# Side-chain changes in a nanobody designed against a bacterial acyl carrier protein

Target sequence: MNIFERVKKIVADILDIEEQKILSWTYLIRELGAESIDLLELAVSLNAGFQIEIRDDDIFLRKLRRYLEEAKEKGLDQHSYLAGQYPFLSNSRIGEILKELKGGPVLTIEDLVSYISYYQNK

Starting nanobody: QVQLVESGGGLVQAGGSLRLSCAASGFTSSPLHMYWYRQAPGKEREWVAAIHYSGGRTEYADSVKGRFTISRDNAKNTVYLQMNSLKPEDTAVYYCYVPRSRQYWGQGTQVTVSA

The predicted pose of the binder on its target:
Amino acid sequence: MNIFERVKKIVADILDIEEQKILSWTYLIRELGAESIDLLELAVSLNAGFQIEIRDDDIFLRKLRRYLEEAKEKGLDQHSYLAGQYPFLSNSRIGEILKELKGGPVLTIEDLVSYISYYQNK
Amino acid sequence: QVQLVESGGGLVQAGGSLRLSCAASGFTSSPLHMYWYRQAPGKEREWVAAIHYSGGRTEYADSVKGRFTISRDNAKNTVYLQMNSLKPEDTAVYYCYVPRSRQYWGQGTQVTVSA
Repeated sequence: MNIFERVKKIVADILDIEEQKILSWTYLIRELGAESIDLLELAVSLNAGFQIEIRDDDIFLRKLRRYLEEAKEKGLDQHSYLAGQYPFLSNSRIGEILKELKGGPVLTIEDLVSYISYYQNK
Repeated sequence: QVQLVESGGGLVQAGGSLRLSCAASGFTSSPLHMYWYRQAPGKEREWVAAIHYSGGRTEYADSVKGRFTISRDNAKNTVYLQMNSLKPEDTAVYYCYVPRSRQYWGQGTQVTVSA
């Protein structure tokens, strides 16, 4: 079972939803309605399931808007700044995030998979 | 406020085609992934197809893969479901869906496929 399928099962179990509602590009918060307690349970389950340290602020993109403000304050390119803060995200995904922010929280299932894939391979 | 209005349902013989439309309003500047679901009599609502807000990524339930095509026209804020090679088991009310904190469903459009 690949990383995406394992993450999908964990998310479905925690949120008590059908797996078919979960696609790679599904928004965890915006679409699935995950709340703070769900994210806490998710971090614990991902740590146990993949045996990696989960840094909540990083995997859940919690400082995203703060980093954008910092980039503006420092006169830095937002894309490059975010890429430095989130090394597990591709340049393509960073570009998508910058387009998606108007719609609310941008965290996707794919972002979780990217984090796990990145830190499993150290 | 998001409103979702489906159209294009009807009665068709097996092997025929229909094209459903879903017009979305109230979220023109927001990126909206859009979904088709269906509910047959006496069954739970089931997912059919999904399209990324950009229109460049699509996904389908196995039961409709190869027969149904989802597409969108972002200039019109409209999503389409082209249904080909229809079978009696495709008979259902088809719903357009946008998942947000408040889940937005259309009113549904009936598709009936006769043997």

The site on the acyl carrier protein spans the stretch from Gln20 to Glu31, including a loop bearing Leu23, Trp25 and Tyr27, and a second region from Glu96 to Glu110. The nanobody initially meets it through all three CDRs and framework Trp47. Residues are numbered sequentially along each chain, without an antibody numbering scheme. All structures and binding effects described here are computed predictions, not experimental findings.

## Round 1: Q103N

Q103N is predicted to be indistinguishable from the starting design, which remains the running best. Neither amide makes a lasting target contact from this CDR3 position, so shortening the side chain probably matters little.

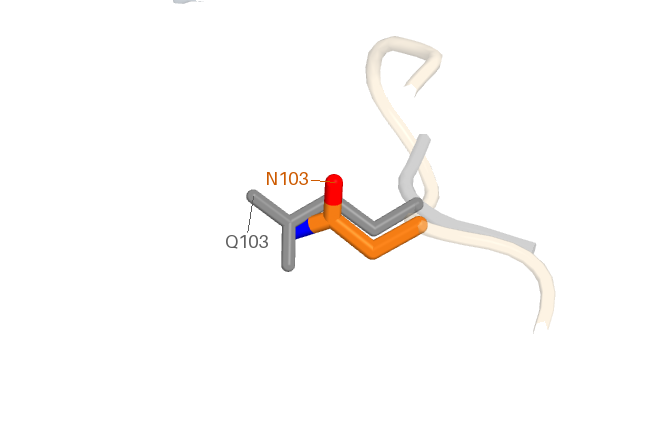
Q103N, with no target residue near enough to draw; close-ups show old side chains in gray, new ones in orange and target residues in blue. In every panel, a dashed line is a polar contact in that particular model; a bond that most other predictions lack is treated as absent in the text.

## Round 2: A50F/R57W

The computed verdict on A50F/R57W is strongly detrimental. In CDR2, Ala50 only grazes target Leu23 and Trp25, while Arg57 hydrogen-bonds to target Ser24, lies against Trp25 and forms a salt bridge with Glu110. The variant has no reliable pose, so crowding at position 50 and loss of charge at 57 remain conjectures.

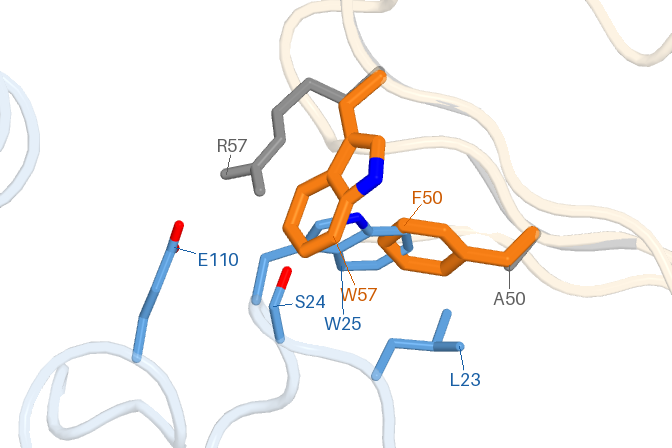
A50F/R57W laid onto the earlier pose, with target Leu23, Ser24, Trp25 and Glu110.

## Round 3: H33R/R100Y/Q103N

H33R/R100Y/Q103N is expected to make the nanobody bind worse. It replaces CDR1 His33, which hydrogen-bonds to the target's Trp25 backbone and packs against Trp25, Tyr27 and Glu31, and CDR3 Arg100, which sits near the like charge of target Arg30. The variant's placement is uncertain; since Q103N alone was neutral, suspicion falls on the other two changes.

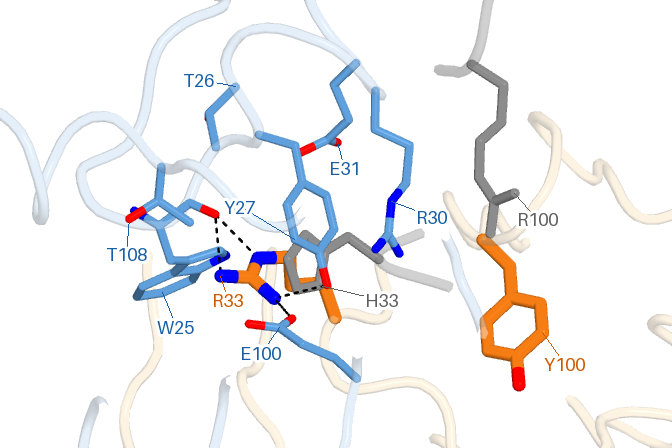
H33R and R100Y, with target residues including Trp25, Tyr27, Arg30 and Glu31.

## Round 4: S101F/R102G

The binder bearing S101F/R102G is predicted to hold the target better and becomes the running best. Neither CDR3 position makes a steady contact before or after, but binder Arg100 gains a hydrogen bond to the backbone of target Gly103. The pair may act indirectly, perhaps through the conformational freedom of glycine.

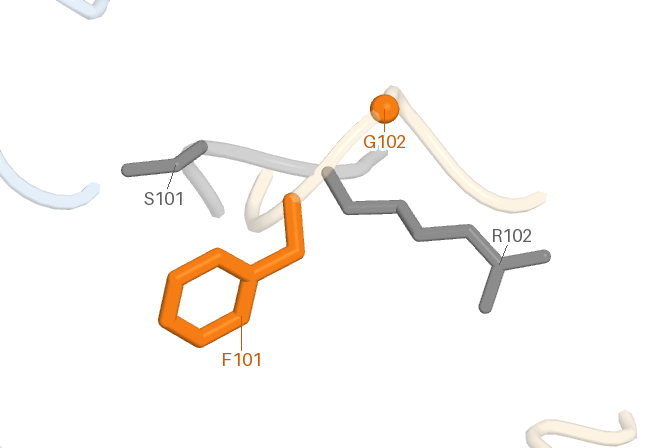
S101F/R102G, with no target residue near enough to draw.

## Round 5: S30N/Y53I

S30N/Y53I is predicted to be looser than the running best and is dropped. Binder position 30 has no stable contact in either form. In CDR2, Ile53 still packs against target Glu100 but cannot supply the hydrogen bond made by Tyr53, the likeliest source of the loss.

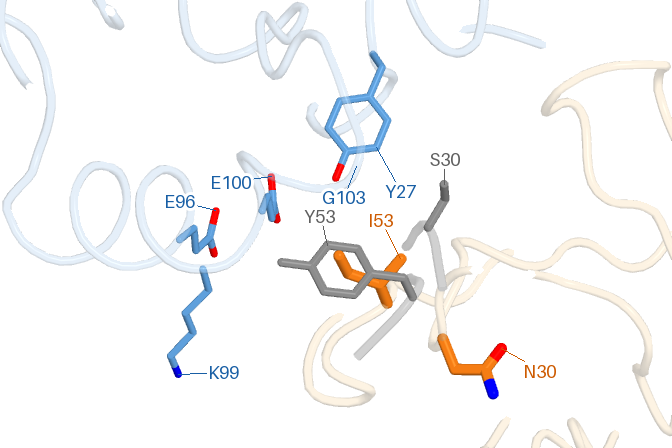
S30N/Y53I, with target residues including Tyr27, Lys99 and Glu100.

## Round 6: S30E/E59D/R100Y

For S30E/E59D/R100Y, the modelled effect is strongly beneficial, and all three changes are carried forward. Binder Tyr100 keeps arginine's packing on target Arg30 and hydrogen bond to the Gly103 backbone, adds packing on Gly103, and removes a pairing of positive charges. Binder Glu30 merely brushes target Gly103, while Asp59 retains target Leu23 but loses Trp25.

In CDR1, the Ser29 backbone now hydrogen-bonds to target Lys102, and Pro31 rests against target Glu100 and Lys102. Relief of charge repulsion is a plausible contributor, although no change is isolated here.

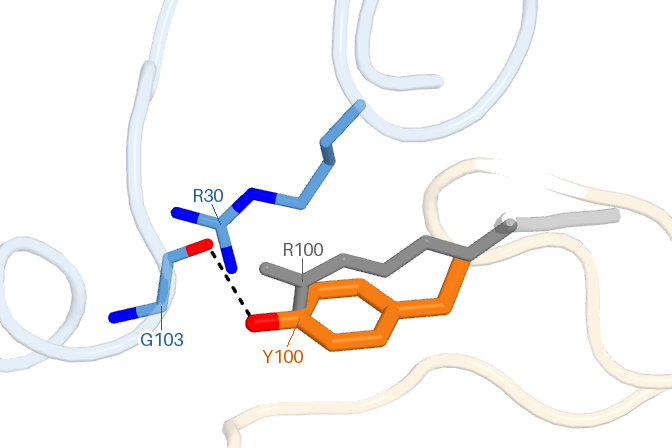
R100Y, with target Arg30 and Gly103.

## Round 7: D59E

D59E leaves predicted binding about the same, and Asp59 is retained. The longer glutamate reaches target Trp25 as well as Leu23, to no evident advantage. This reversion suggests that the previous gain came from S30E, R100Y or both.

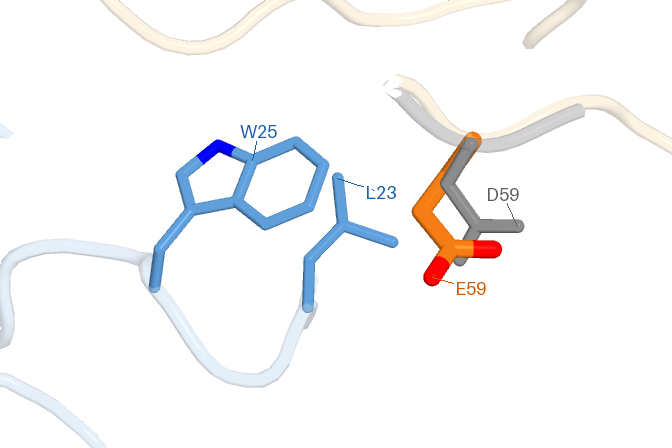
D59E, with target Leu23 and Trp25.

## Round 8: Y53N/T58V/Y100F

The binder carrying Y53N/T58V/Y100F is expected to bind far worse than the running best. Asn53 hydrogen-bonds to target Tyr27 instead of Glu100, and Val58, like threonine, scarcely reaches target Trp25. Binder Phe100 stays on target Arg30 but loses both interactions with Gly103.

Although binder His33 gains a hydrogen bond to target Glu31, Ser29 and Pro31 lose their hold on target Lys102 and Glu100. Both tyrosines may help secure this side of the site, but their contributions cannot be separated.

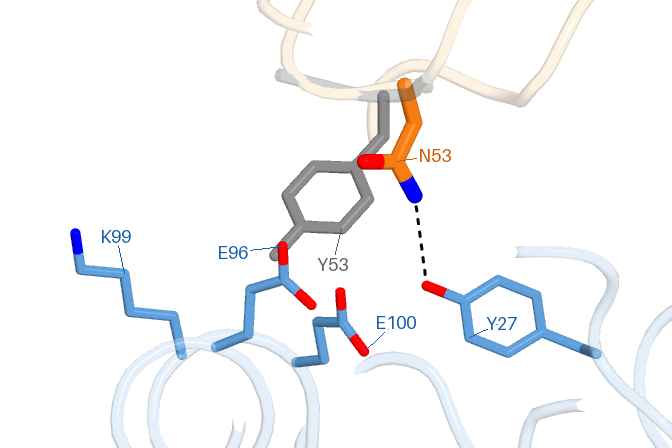
Y53N, with target Tyr27, Glu96, Lys99 and Glu100.

## Round 9: P31Q/A50V/D59N

P31Q/A50V/D59N is predicted to be much looser than the running best. It removes the rigid proline lying against target Glu100 and Lys102, enlarges binder position 50 beside target Leu23 and Trp25, and neutralizes Asp59. Without a dependable pose, the loss cannot be assigned among them.

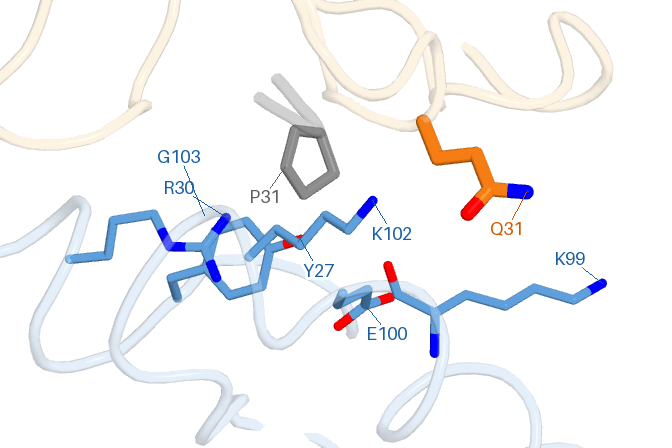
P31Q, with target residues including Arg30, Glu100, Lys102 and Gly103.

## Round 10: F101D

The prediction for F101D is strongly detrimental. In the running best, binder Phe101 now packs against target Arg30 and Pro105 and forms a backbone-to-backbone hydrogen bond with Arg30. Aspartate keeps none of this, and binder His33 also loses its bond to target Trp25 and its packing on Glu31. Despite the nearby positive charge, this position appears to favor a nonpolar ring over a carboxylate.

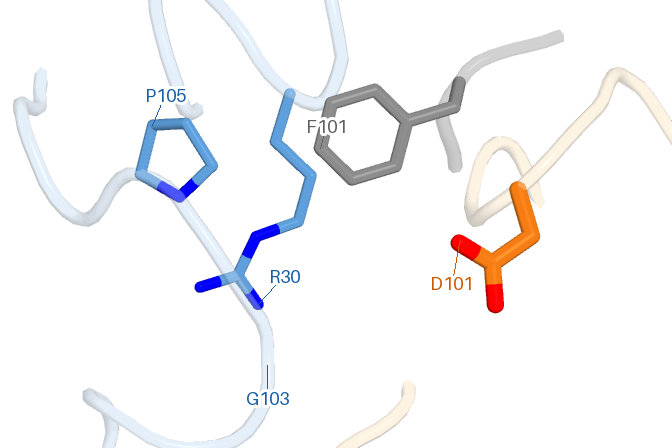
F101D, with target Arg30, Gly103 and Pro105.

## Round 11: Y35A/F101W

Y35A/F101W makes the modelled binding far worse. Alanine removes the ring and hydroxyl with which binder Tyr35 packs against and hydrogen-bonds to target Glu31, while tryptophan demands more room near target Arg30 and Pro105. Either could be responsible, as no trustworthy pose emerges.

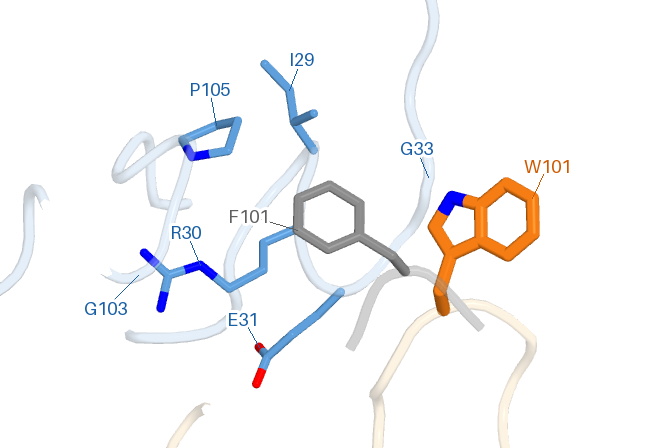
F101W, with target residues including Arg30, Glu31 and Pro105.

## Round 12: L32V

The binder bearing L32V is predicted to grip the target better and becomes the running best. Neither residue makes a lasting target contact, but the backbone of neighboring Pro31 gains a hydrogen bond to target Arg30. The smaller, β-branched valine may adjust the shape of CDR1 to allow it.

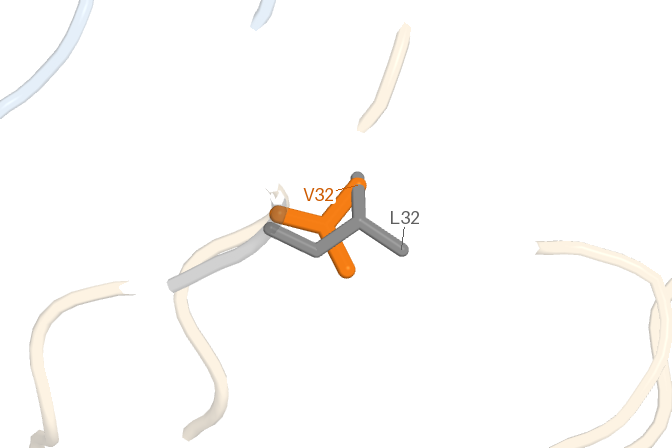
L32V, with no target residue near enough to draw.

## Round 13: D59S

D59S is expected to be looser than the running best. Serine packs against target Leu23 and Trp25, just as Asp59 does by this stage, but binder Tyr100 loses its packing on target Gly103. Since glutamate was tolerated, an acidic residue may be preferred, although the local contacts do not explain why.

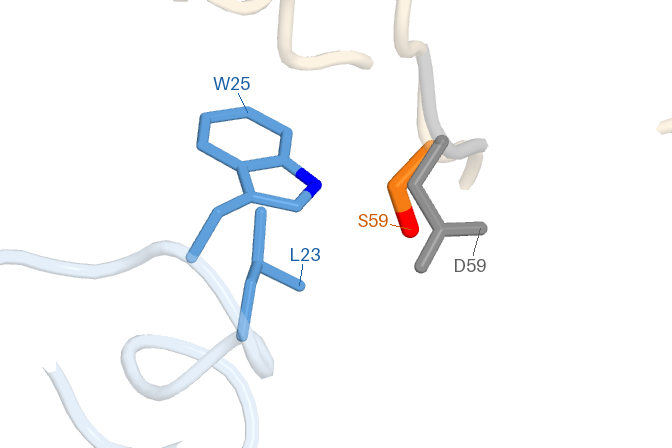
D59S, with target Leu23 and Trp25.

## Round 14: I51V/Y53K/R57F

The computed effect of I51V/Y53K/R57F is strongly detrimental. Val51 loses isoleucine's faint touch on target Trp25. Lys53 forms a salt bridge with target Glu100 and a hydrogen bond to Tyr27, but approaches the positive Arg30. Phe57 keeps the packing on target Trp25 while forfeiting the links to Ser24 and Glu110.

Binder Ser29 and Pro31 also release target Lys102, and Pro31 loses its bond to Arg30. The new salt bridge apparently cannot offset these combined losses.

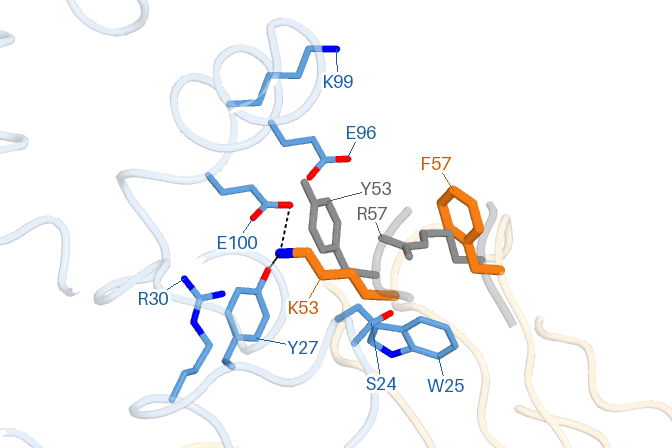
Y53K and R57F, with target residues including Ser24, Trp25, Tyr27, Arg30 and Glu100.

## Round 15: S29F/H33R

S29F/H33R is predicted to make the nanobody bind far worse. Binder Ser29 engages target Lys102 through its backbone, which a bulky ring might displace, and His33 again gives way to a longer, charged residue beside target Trp25. The pose is too uncertain to test either explanation.

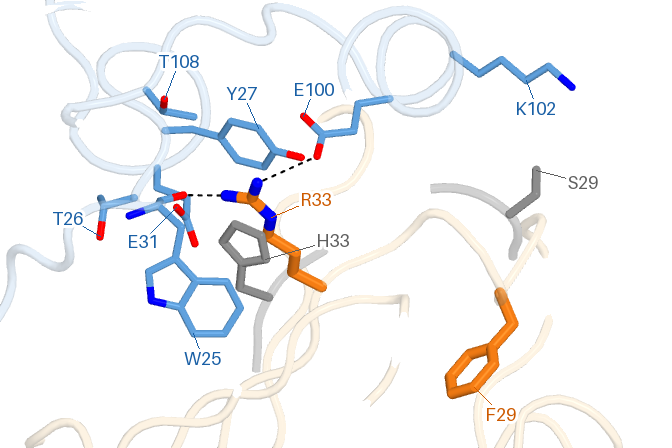
S29F/H33R, with target residues including Trp25, Tyr27, Glu31 and Lys102.

## Round 16: H33R/D59E

The binder carrying H33R/D59E is modelled to bind far worse than the running best. Arg33 preserves histidine's interactions with target Trp25 and Tyr27 and adds a salt bridge to Glu100, but leaves Glu31 and nears the like charge of Arg93. Glu59 packs as aspartate did.

Binder Phe101 gains contacts with target Lys102 and Gly103, while Ser29 and Pro31 lose Lys102, and Pro31 its bond to Arg30. Because D59E was neutral earlier, H33R is the probable cause, perhaps by displacing CDR1.

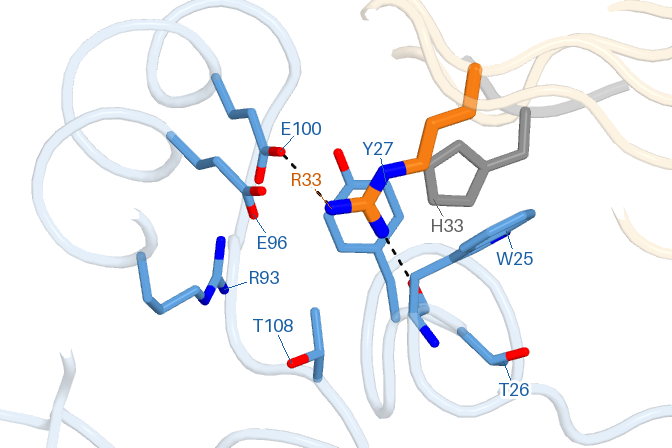
H33R, with target residues including Trp25, Tyr27, Arg93 and Glu100.

## Round 17: V32Y/H33R/F101Y

V32Y/H33R/F101Y is predicted to be far looser than the running best. It enlarges the noncontacting binder position 32, replaces His33, and adds a hydroxyl to the ring lying on target Arg30 and Pro105. No credible pose results. H33R has accompanied a loss at every appearance, so little can be concluded about the two tyrosines.

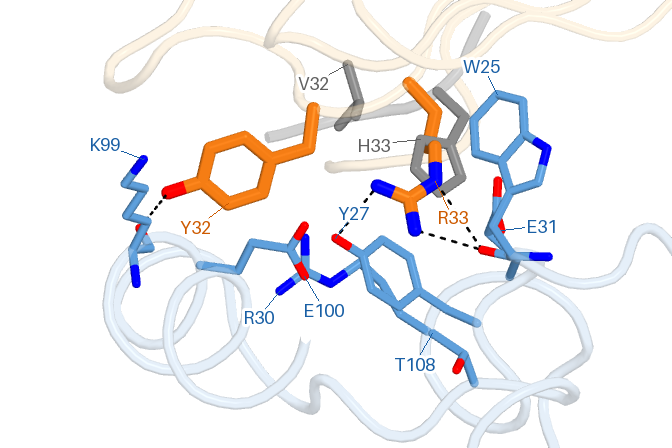
V32Y and H33R, with target residues including Trp25, Tyr27, Arg30 and Glu31.

## The final design and what the target favors

The best design overall comes from round 12 and carries S30E/L32V/E59D/R100Y/S101F/R102G. Its interface is modelled with confidence, and it is predicted to bind far better than the starting nanobody.

Final nanobody: QVQLVESGGGLVQAGGSLRLSCAASGFTSEPVHMYWYRQAPGKEREWVAAIHYSGGRTDYADSVKGRFTISRDNAKNTVYLQMNSLKPEDTAVYYCYVPYFGQYWGQGTQVTVSA

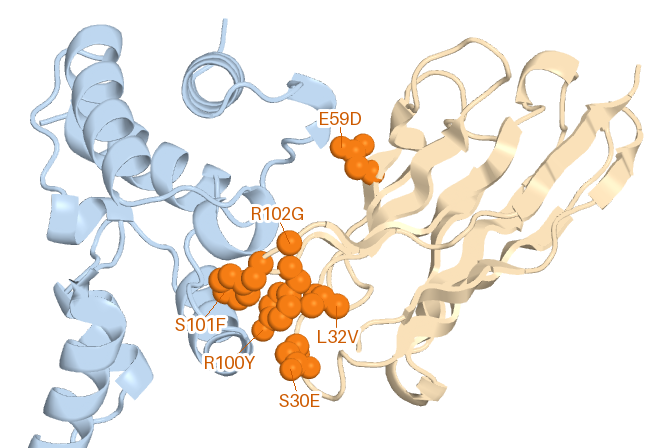
The final complex, with the target in pale blue, the binder in pale orange and side chains that differ from the start as orange spheres.

Around target Trp25 and Glu31, the predictions favor a compact histidine at binder position 33, a hydrogen-bonding tyrosine at 35, and Arg57, which combines packing with polar links to target Ser24 and Glu110. Binder Trp47, His52 and Pro99 add packing here but were never varied. Position 59 accepts either acidic residue.

Around target Arg30 and the stretch from Glu100 to Pro105, the predictions favor neutral aromatic residues on the binder: tyrosines at 53 and 100, which both pack and hydrogen-bond, and phenylalanine at 101. Binder Ser29 and Pro31 supply backbone hydrogen bonds, and Val32 appears to help indirectly. Binder Glu30 and Gly102 accompany gains but were never tested alone.

The clearest substitutions to avoid are aspartate at 101, serine at 59 and, very probably, arginine at 33. Enlarging Ala50 or replacing Tyr35, Tyr53 or Arg57 is also disfavored, though only on evidence from combined changes. Overall, the predictions favor preserving CDR1's fit and the aromatic contacts over trading them for new salt bridges to target Glu100.